# A nanobody against a bacterial dUTPase, mutation by mutation

The starting design is a 126-residue nanobody set against an exposed patch of strands and loops on a bacterial deoxyuridine 5'-triphosphate nucleotidohydrolase (dUTPase).

Target sequence: MKIKVKKLSPDAILPEYHSEGAAGADIYCCLEKDIELKPNEIVIIPTGLAVEIPEGYELQIRPRSGLASKGIILPNSPGTIDSDYRGEIKVIVMNLSGSNFVIKKHDRIAQMVLSKFEKIEFIEVDELSPTRRGEGGFGSTGVKRKF

Starting nanobody: QVQLVESGGGLVQAGGSLRLSCAVSGRTSGLHVMGWFRQAPGKEREFVAGINTDLGITYVADSAKGRFTISRDNAKNSVYLQMDSLKPEDTALYYCAATLILNPPDPSLPSRYQYWGQGTQVTVSS

Folding the sequences together gives this model.
């Protein structure tokens, strides 16, 4: 699918798929300088990009596994970019590793996945239809439950 | 590119007031934490006041508490430092600074700020 993208800085880099099977395109930082992120610090990383997402779709901002395994997380993951948002795509990053972490300009800090969604019209009722599961959840059948 | 330009400095008598302004231009997104620092000749740069508009929190150094107030006007992309009851020891070059770090545990550290203005001189005569 084609998505219109606007560079808000000439230094911005377009997202890239790094394999044929990749579900997400890697998102680059658009920083003027490297940022040292101390333990428990949160930073809002600019990408220098704005996009036009078709109605009925969202753009999900997801972590990269290599960063997540180092304790570098996106606290709001998956982040949602709405189809009517025209502002800069920003990535919220938190350092939970216990060590300082340097985010370099043009690092691949996250990935984006285009996803379709349905809007809900809620119908308030007094009763729901019965199912075999019923109100069972949160281990109501325990860890011994067969598939 | 983010640019910070200070103004409103000048010469004032002790007990007087000044209002410093910091105009922010360029890509201003993500600059929700801003501060004022000052540097007197022969001294290290020291924190004066900071603001995180997203959390509704302001920070004021002990030397300025009760005398200085920091505020932000998002419509004008400007941060202000109202300085009242000025003392000769407030004489310094005043810098505006900004950080992309949302929750700096110590907003008084210059190393936590990525963007700096050129400074505006405040001189308080006795």
């Amino acid at each position: 699918m084609k998505i219109k993208v606007k560079k808000l800085s000439p230094d911005a880099i377009l997202p890239e798929y790094h394999s044929e099977g990749a579900a997400g395109a890697d998102i680059y930082c658009c920083l003027e300088k490297d940022i040292e992120l101390k333990p428990n610090e949160i930073v809002i990383i600019p990408t220098g990009l704005a996009v036009e997402i078709p109605e009925g779709y969202e753009l999900q901002i997801r972590p990269r596994s290599g960063l997540a395994s180092k304790g570098i997380i996106l606290p709001n993951s998956p982040g949602t970019i709405d189809s009517d948002y025209r502002g800069e795509i920003k990535v919220i990053v938190m350092n939970l590793s216990g060590s300082n972490f340097v985010i370099k300009k043009h690092d691949r800090i996250a990935q984006m996945v285009l996803s379709k969604f349905e809007k809900i019209e809620f119908i308030e009722v007094d009763e729901l239809s019965p199912t075999r599961r019923g109100e069972g959840g949160f281990g109501s059948t325990g860890v011994k439950r067969k598939f | 590119q983010v640019q910070l330009v200070e103004s409103g400095g000048g010469l004032v008598q002790a007990g007087g007031s000044l209002r410093l302004s910091c105009a922010v231009s360029g890509r201003t997104s993500g600059l929700h934490v801003m501060g004022w620092f000052r540097q007197a000749p022969g001294k290290e740069r020291e924190f004066v006041a900071g603001i995180n508009t997203d959390l509704g929190i302001t920070y004021v150094a002990d030397s300025a508490k009760g005398r200085f107030t920091i505020s932000r006007d998002n419509a004008k992309n400007s941060v202000y430092l109202q300085m009242d009851s000025l003392k000769p020891e407030d004489t310094a070059l005043y810098y505006c600074a900004a950080t992309l770090i949302l929750n700096p545990p110590d907003p008084s550290l210059p190393s936590r700020y990525q963007y700096w203005g050129q400074g505006t001189q405040v001189t308080v005569s006795s």

The structures and all effects on binding described here come from computational prediction, not from experiments. Residues are numbered sequentially along each chain, without an antibody numbering scheme.

The nanobody's CDR3 lies along a target strand, where Leu100 and Leu102 form backbone-to-backbone hydrogen bonds with target Ile44 and Ile42, respectively. Further along CDR3, Arg112 makes salt bridges with target Glu36 and Glu41. From CDR1, Arg27 and Ser29 both engage target Glu88.

Each variant mutates the best design so far, called the template, and is compared with it.

## Ser29→Asn

What happens when Ser29 in CDR1 becomes asparagine? The variant scores level with the template, which stays. Serine hydrogen-bonds to target Glu88 and rests against target Lys90, while the longer asparagine only grazes them. Those serine contacts appear dispensable here.

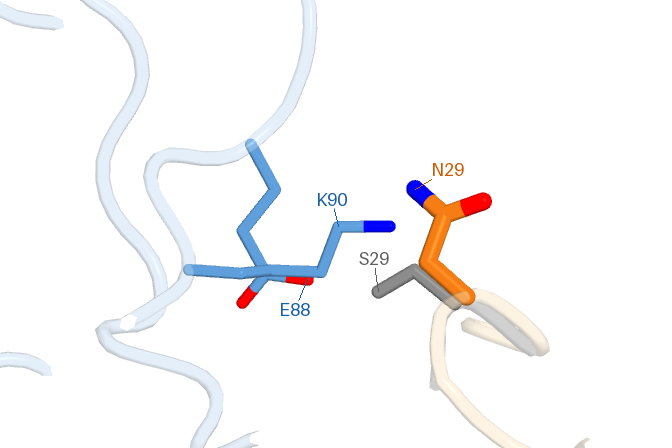
Ser29→Asn beside target Glu88 and Lys90, with the old side chain gray, the new one orange and target residues blue. Each close-up shows one of several predicted models, with close polar atoms joined by dashes; the discussion ignores those that don't recur across predictions.

## Leu100→Asn/Ser111→Asp

How does CDR3 respond to asparagine at 100 and aspartate at 111? The pair is predicted to be severely damaging and is dropped. Leu100 lies against target Ile35, whereas Ser111 has no lasting target contact. Losing that hydrophobic contact may matter, but the variant cannot be placed reliably on the target, and neither mutation is tested alone.

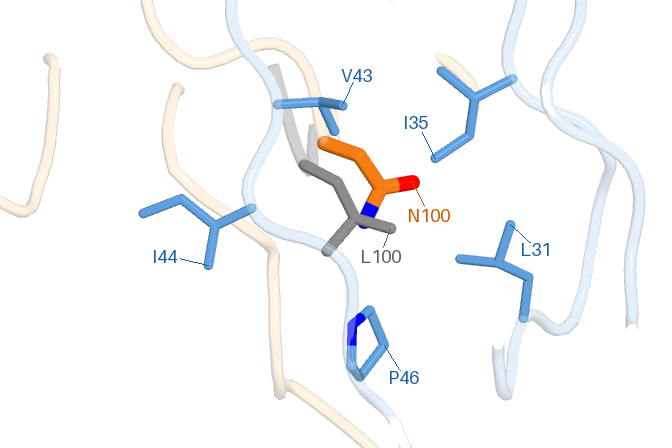
Leu100→Asn with target Leu31, Ile35, Val43, Ile44 and Pro46.

## Leu102→Ile

Does it matter if Leu102 becomes its isomer, isoleucine? The swap is predicted to be tolerated without gain, so leucine stays. Isoleucine keeps the backbone bond and side-chain contact with target Ile42 and also reaches target Ile44. Either aliphatic shape seems to suit this hydrophobic surface.

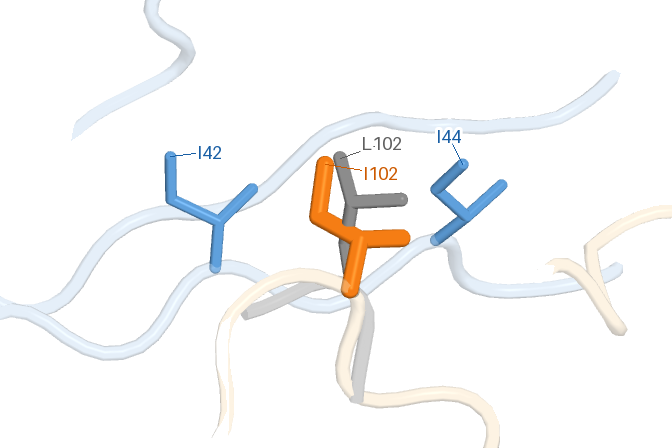
Leu102→Ile with target Ile42 and Ile44.

## Gly30→Ser/Leu100→Tyr

What about serine at 30 in CDR1 together with tyrosine at 100? This variant comes out ahead in the prediction and becomes the template. Gly30 merely brushes target Lys90, but Ser30 settles against target Ile44 and Pro46. Tyr100 keeps leucine's contacts and extends to target Leu31 and Pro46. The binder's Ser29 and Tyr115 also gain hydrogen bonds, to target Lys90 and Glu32 respectively. Fuller coverage of the nonpolar patch is a plausible cause, though the credit belongs to the pair.

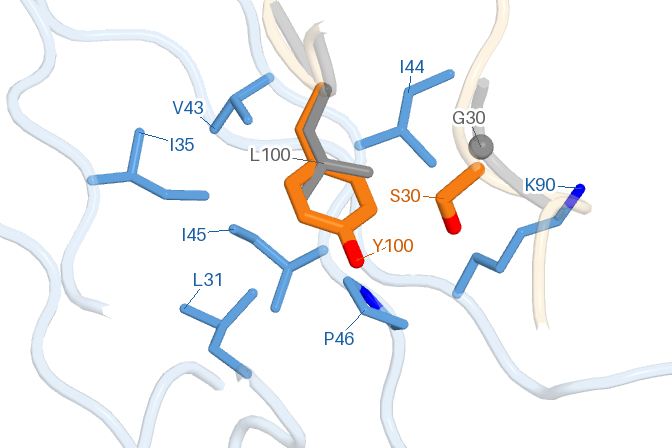
Gly30→Ser/Leu100→Tyr with target Leu31, Ile35, Ile44, Pro46 and their neighbors.

## Tyr100→Phe/Tyr115→Arg

What follows when two CDR3 tyrosines become phenylalanine and arginine? The variant scores far below the template and is discarded. Tyr100 loses its hydroxyl, and Tyr115 gives up the side chain that lies against target Glu32 and hydrogen-bonds to it. Arginine could in principle pair with that glutamate, but no dependable binding arrangement emerges, so the contacts cannot tell us which mutation is responsible.

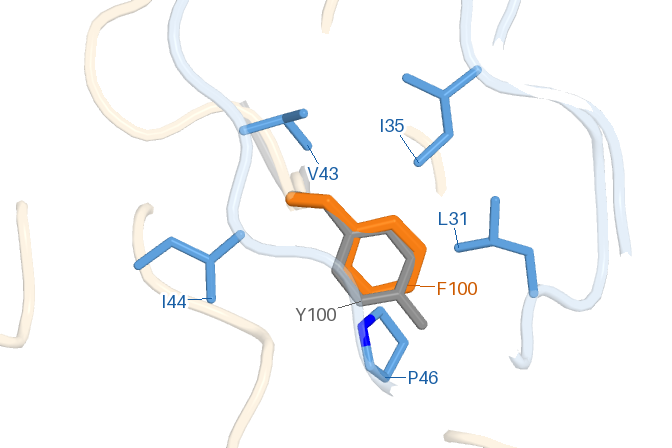
Tyr100→Phe with target Leu31, Ile35, Val43, Ile44 and Pro46.

## Tyr115→Trp

And if Tyr115 alone becomes tryptophan? This is predicted to destabilize the complex, and the template stands. The larger ring touches target Glu32 and Lys33 but lacks tyrosine's hydrogen bond to Glu32. The binder's Ser30 and Tyr100 also lose their holds on target Ile44, suggesting a shift in how this design sits.

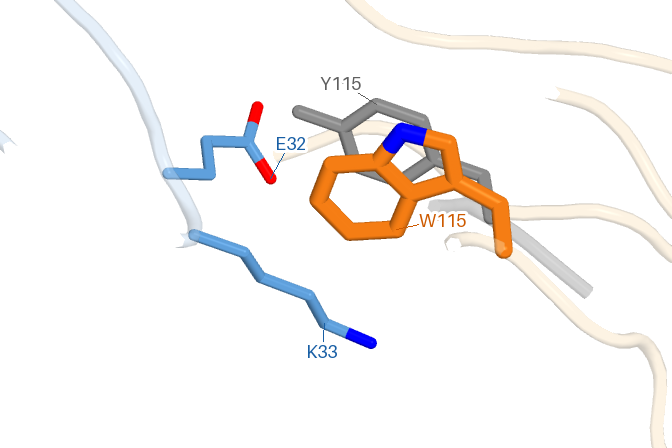
Tyr115→Trp with target Glu32 and Lys33.

## Arg27→Met/Ser29→His

How does CDR1 fare with methionine at 27 and histidine at 29? It falls far behind in the prediction, and both mutations are dropped. Arg27 forms a salt bridge with target Glu88, bonds to the backbone of target Cys30 and touches target Leu8 and Ser9. Neutral methionine makes no stable contact. His29 retains the backbone bond to target Lys90 but loses the bond to Glu88. Since asparagine at 29 was tolerated, removing arginine is the likelier cause, though histidine's bulk may contribute.

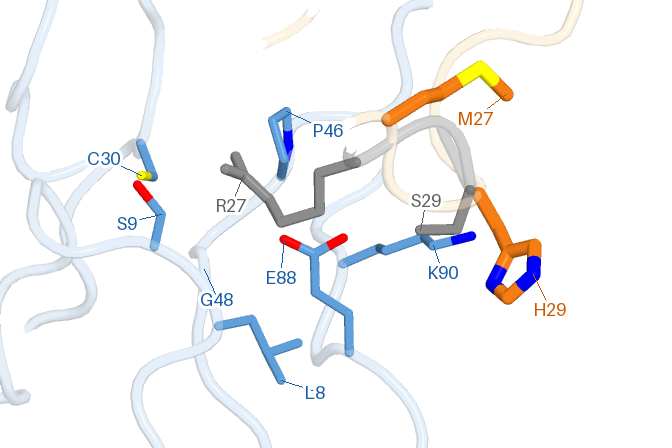
Arg27→Met/Ser29→His with target Leu8, Ser9, Cys30, Glu88, Lys90 and nearby residues.

## Ser30→Gly/Tyr100→Thr

What if position 30 returns to glycine while Tyr100 becomes threonine? The combination is predicted to be highly damaging and is set aside. It removes both side chains that meet target Pro46, and no trustworthy complex is modelled. The starting design managed with glycine, so suspicion falls on threonine, perhaps too short for the patch around target Leu31 and Ile35.

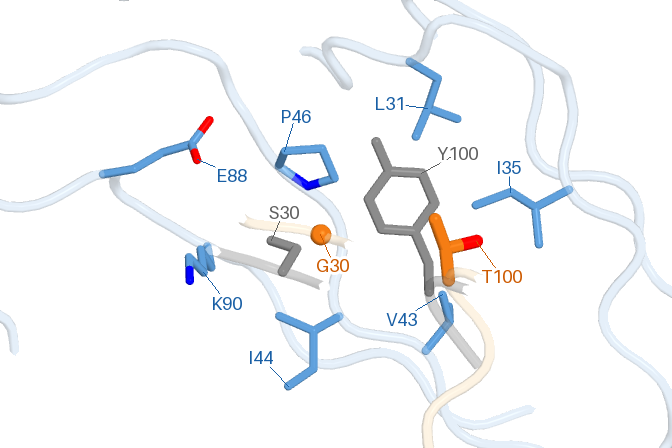
Ser30→Gly/Tyr100→Thr with target Leu31, Ile35, Ile44, Pro46 and their neighbors.

## Pro105→Lys/Tyr115→Trp

How does tryptophan at 115 do alongside lysine at 105? The pair is predicted to be advantageous and forms the new template. Pro105 simply rests against target Glu41. Lys105 adds a backbone hydrogen bond to that residue and a bond to the backbone of target Pro39, while neighboring Asp106 gains a salt bridge with target Lys38. Trp115 again lacks the bond to target Glu32.

Tryptophan alone scored below the same template, so the gain points to Lys105, at least in this pairing. Replacing proline frees a backbone NH and may let the loop settle differently.

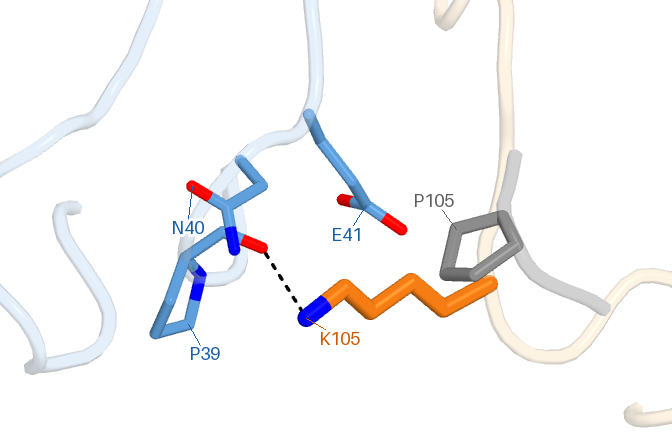
Pro105→Lys with target Pro39, Asn40 and Glu41.

## Ile57→Thr

What does threonine do in place of Ile57 in CDR2? The variant scores about the same as the template and is not kept. Neither residue makes a persistent contact with the target.

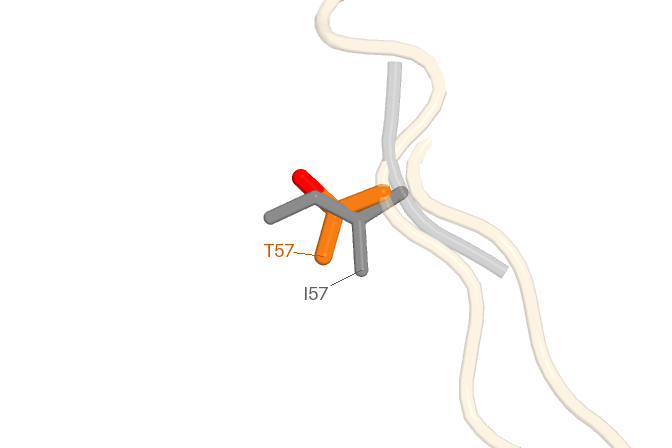
Ile57→Thr, with no target residue near enough to draw.

## Ser30→Glu

How does glutamate behave at position 30? It is predicted to be tolerated but brings no advantage, so serine remains. In this template Ser30 only skims the target. Glutamate lies against target Pro46 but brings its negative charge near target Glu88, and the two effects may cancel.

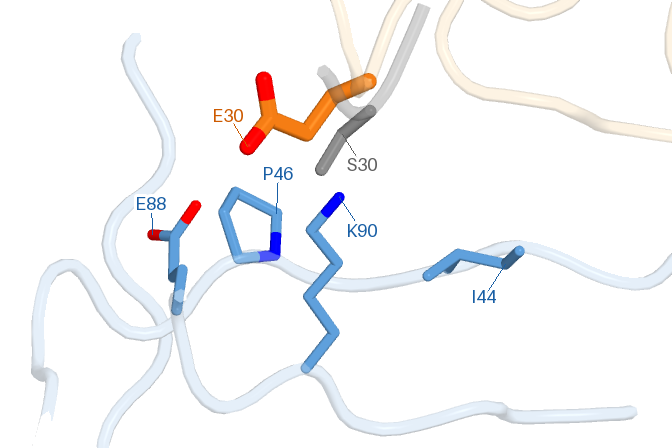
Ser30→Glu with target Ile44, Pro46, Glu88 and Lys90.

## Tyr100→Val/Leu102→Val

What about valine at both 100 and 102? The variant comes out behind in the prediction and is dropped. Val102 keeps its hold on target Ile42 and adds target Val43 and Ile44. Val100 touches target Ile35 and Val43 but no longer reaches Leu31 or Pro46. The shorter reach at 100 may be the cost, although the two mutations are not separated.

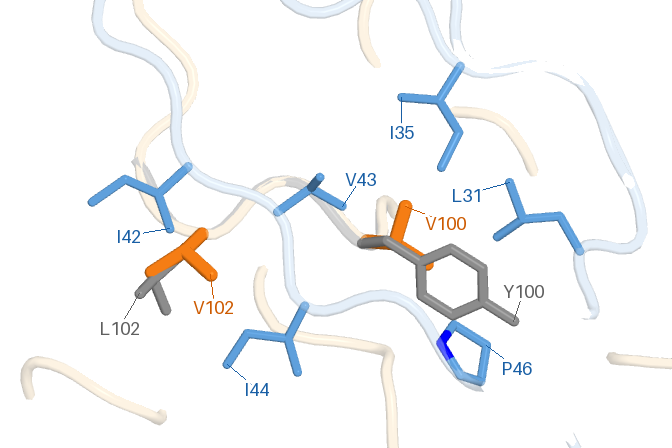
Tyr100→Val/Leu102→Val with target Leu31, Ile35, Ile42, Val43, Ile44 and Pro46.

## Tyr100→Gln/Leu102→Met

And glutamine with methionine at the same positions? This pair finishes even in the prediction, leaving the template unchanged. Gln100 retains only target Ile35, while Met102 spans target Ile42 and Ile44. The binder's Arg112 gains a salt bridge with target Glu36, and Gln114 a bond to the backbone of target Asp34. These gains may compensate, so losing Leu31 and Pro46 on the target need not be costly.

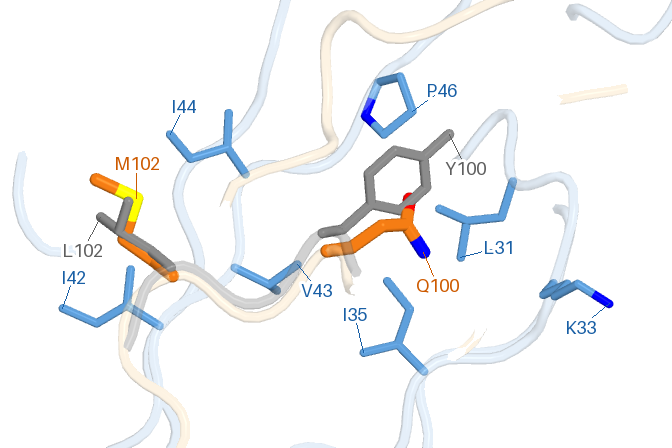
Tyr100→Gln/Leu102→Met with target Leu31, Ile35, Ile42, Ile44, Pro46 and their neighbors.

## Leu102→Trp

What happens with tryptophan at 102? It is predicted to destabilize the complex and is not carried forward. The backbone bond to target Ile42 survives, but the side-chain contact disappears. The binder's Asn103 loses its bonds to the backbone of target Asn40 and Ile42, and Lys105 its bond to target Pro39. New contacts with target Lys90 apparently cannot make up for this. The double ring is probably too bulky to sit here without disturbing the loop.

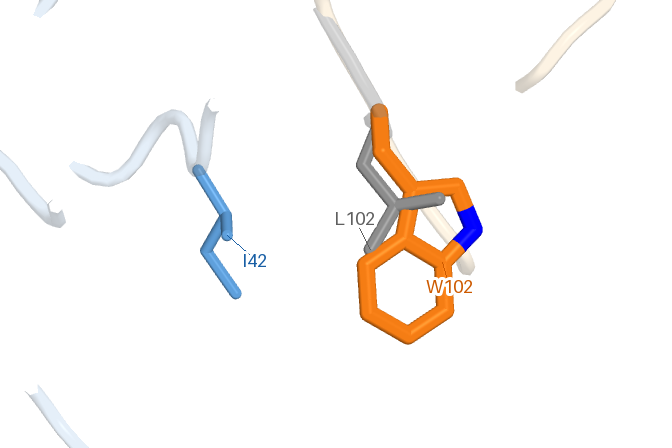
Leu102→Trp with target Ile42.

## Leu102→Phe

How does phenylalanine compare at 102? It scores above the template and takes its place. The ring covers target Ile42 and Ile44, with the backbone bond intact. The binder's Ser30, Tyr100 and Gln114 gain hydrogen bonds to the backbone of target Ile44, Glu32 and Asp34, respectively, while a few other contacts lapse. Isoleucine also reached Ile44 without benefit in an earlier template, so the ring's shape and the accompanying adjustments probably matter more than that contact alone.

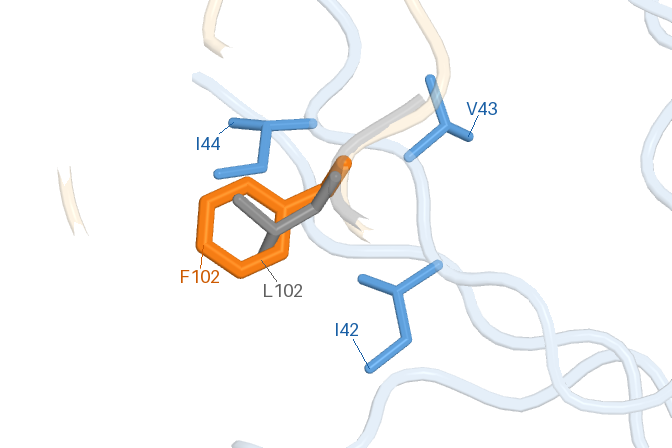
Leu102→Phe with target Ile42, Val43 and Ile44.

## Ile57→Thr with Phe102 present

What does Ile57→Thr do on this template? Here it comes out ahead in the prediction and is kept. Position 57 still has no steady contact with the target, so the contacts explain neither the gain nor why the same mutation was neutral before.

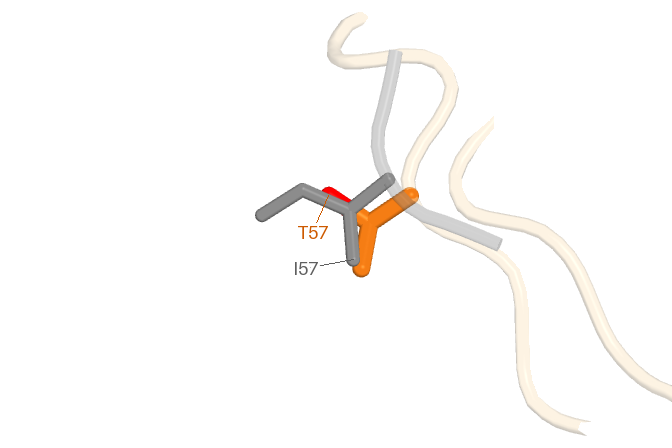
Ile57→Thr, again with no target residue close enough to draw.

## Tyr100→Phe

What if Tyr100 alone becomes phenylalanine? The change is predicted to be severely damaging, and tyrosine stays. Phenylalanine still touches target Leu31 and Ile35, and adds Pro46, but the hydrogen bond to the backbone of target Glu32 is gone. The binder's Ser30 and Phe102 also lose contact with target Ile44. The hydroxyl plausibly holds the ring in a position that suits its neighbors. That would be a need specific to the ring, since leucine and glutamine were workable in earlier designs.

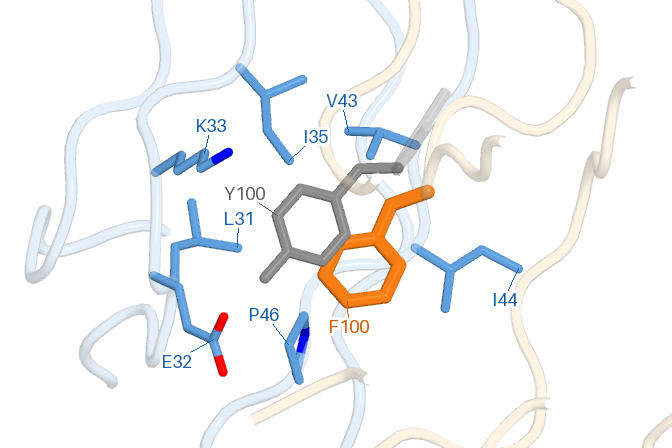
Tyr100→Phe with target Leu31, Glu32, Ile35, Ile44, Pro46 and their neighbors.

## Phe102→Arg

How does arginine fare in place of Phe102? It scores far below the template and is rejected. It keeps both kinds of contact with target Ile42 but loses target Ile44. Farther away, the binder's Val2 releases target Glu32, and Ser29 loses its bond to target Glu88. A charged group probably suits the isoleucine surface poorly.

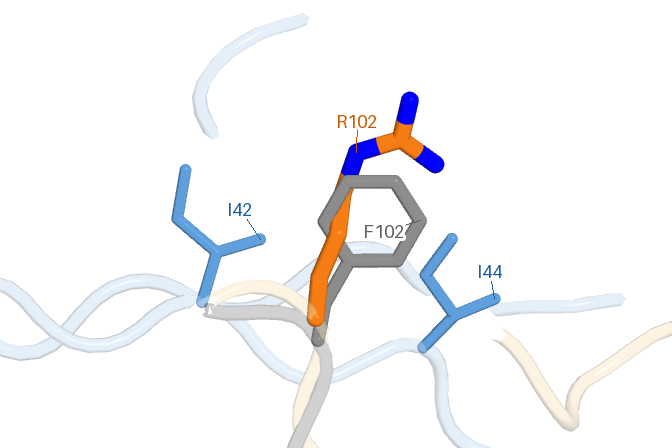
Phe102→Arg with target Ile42 and Ile44.

## What this target wants from a binder

The best design carries Gly30→Ser/Ile57→Thr/Leu100→Tyr/Leu102→Phe/Pro105→Lys/Tyr115→Trp. It scores far above the start in the prediction, and its interface is modelled with confidence.

Final nanobody: QVQLVESGGGLVQAGGSLRLSCAVSGRTSSLHVMGWFRQAPGKEREFVAGINTDLGTTYVADSAKGRFTISRDNAKNSVYLQMDSLKPEDTALYYCAATYIFNPKDPSLPSRYQWWGQGTQVTVSS

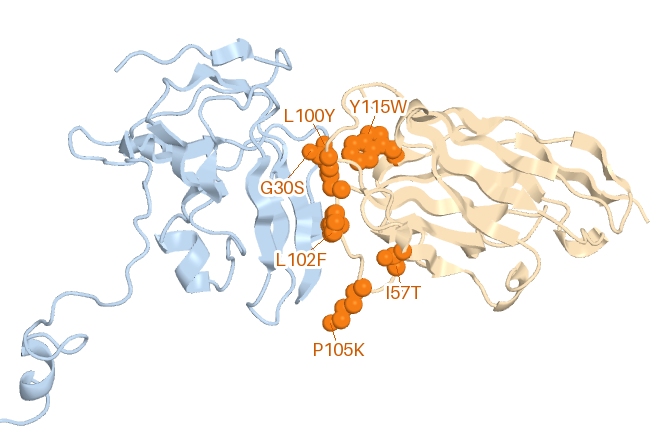
The final complex, with the target pale blue, the binder pale orange and side chains that differ from the start as orange spheres.

The predictions favor a CDR3 that bonds to the backbone of the target strand around Ile42 and covers the hydrophobic side chains nearby. Binder position 102 does best with phenylalanine over target Ile42 and Ile44. Leucine and isoleucine serve, while tryptophan and arginine are best avoided. At binder position 100, tyrosine combines contact with target Leu31 and Ile35 with a hydrogen bond to the backbone of Glu32. Phenylalanine is a poor substitute, and asparagine, threonine and valine each appear only in losing pairs.

Around this core, the predictions favor polar partners for the target's glutamates: Arg27 for Glu88, and Lys105 in place of proline beside Glu41. The binder's Asn103 and Arg112 support the same stretch as Lys105, though neither is ever varied. Positions 29 and 30 accept some polar substitutions, but changing Arg27 and Ser29 together is costly. The binder's Trp115 and Thr57 each give different results in different settings, so neither should be assumed to help in another design.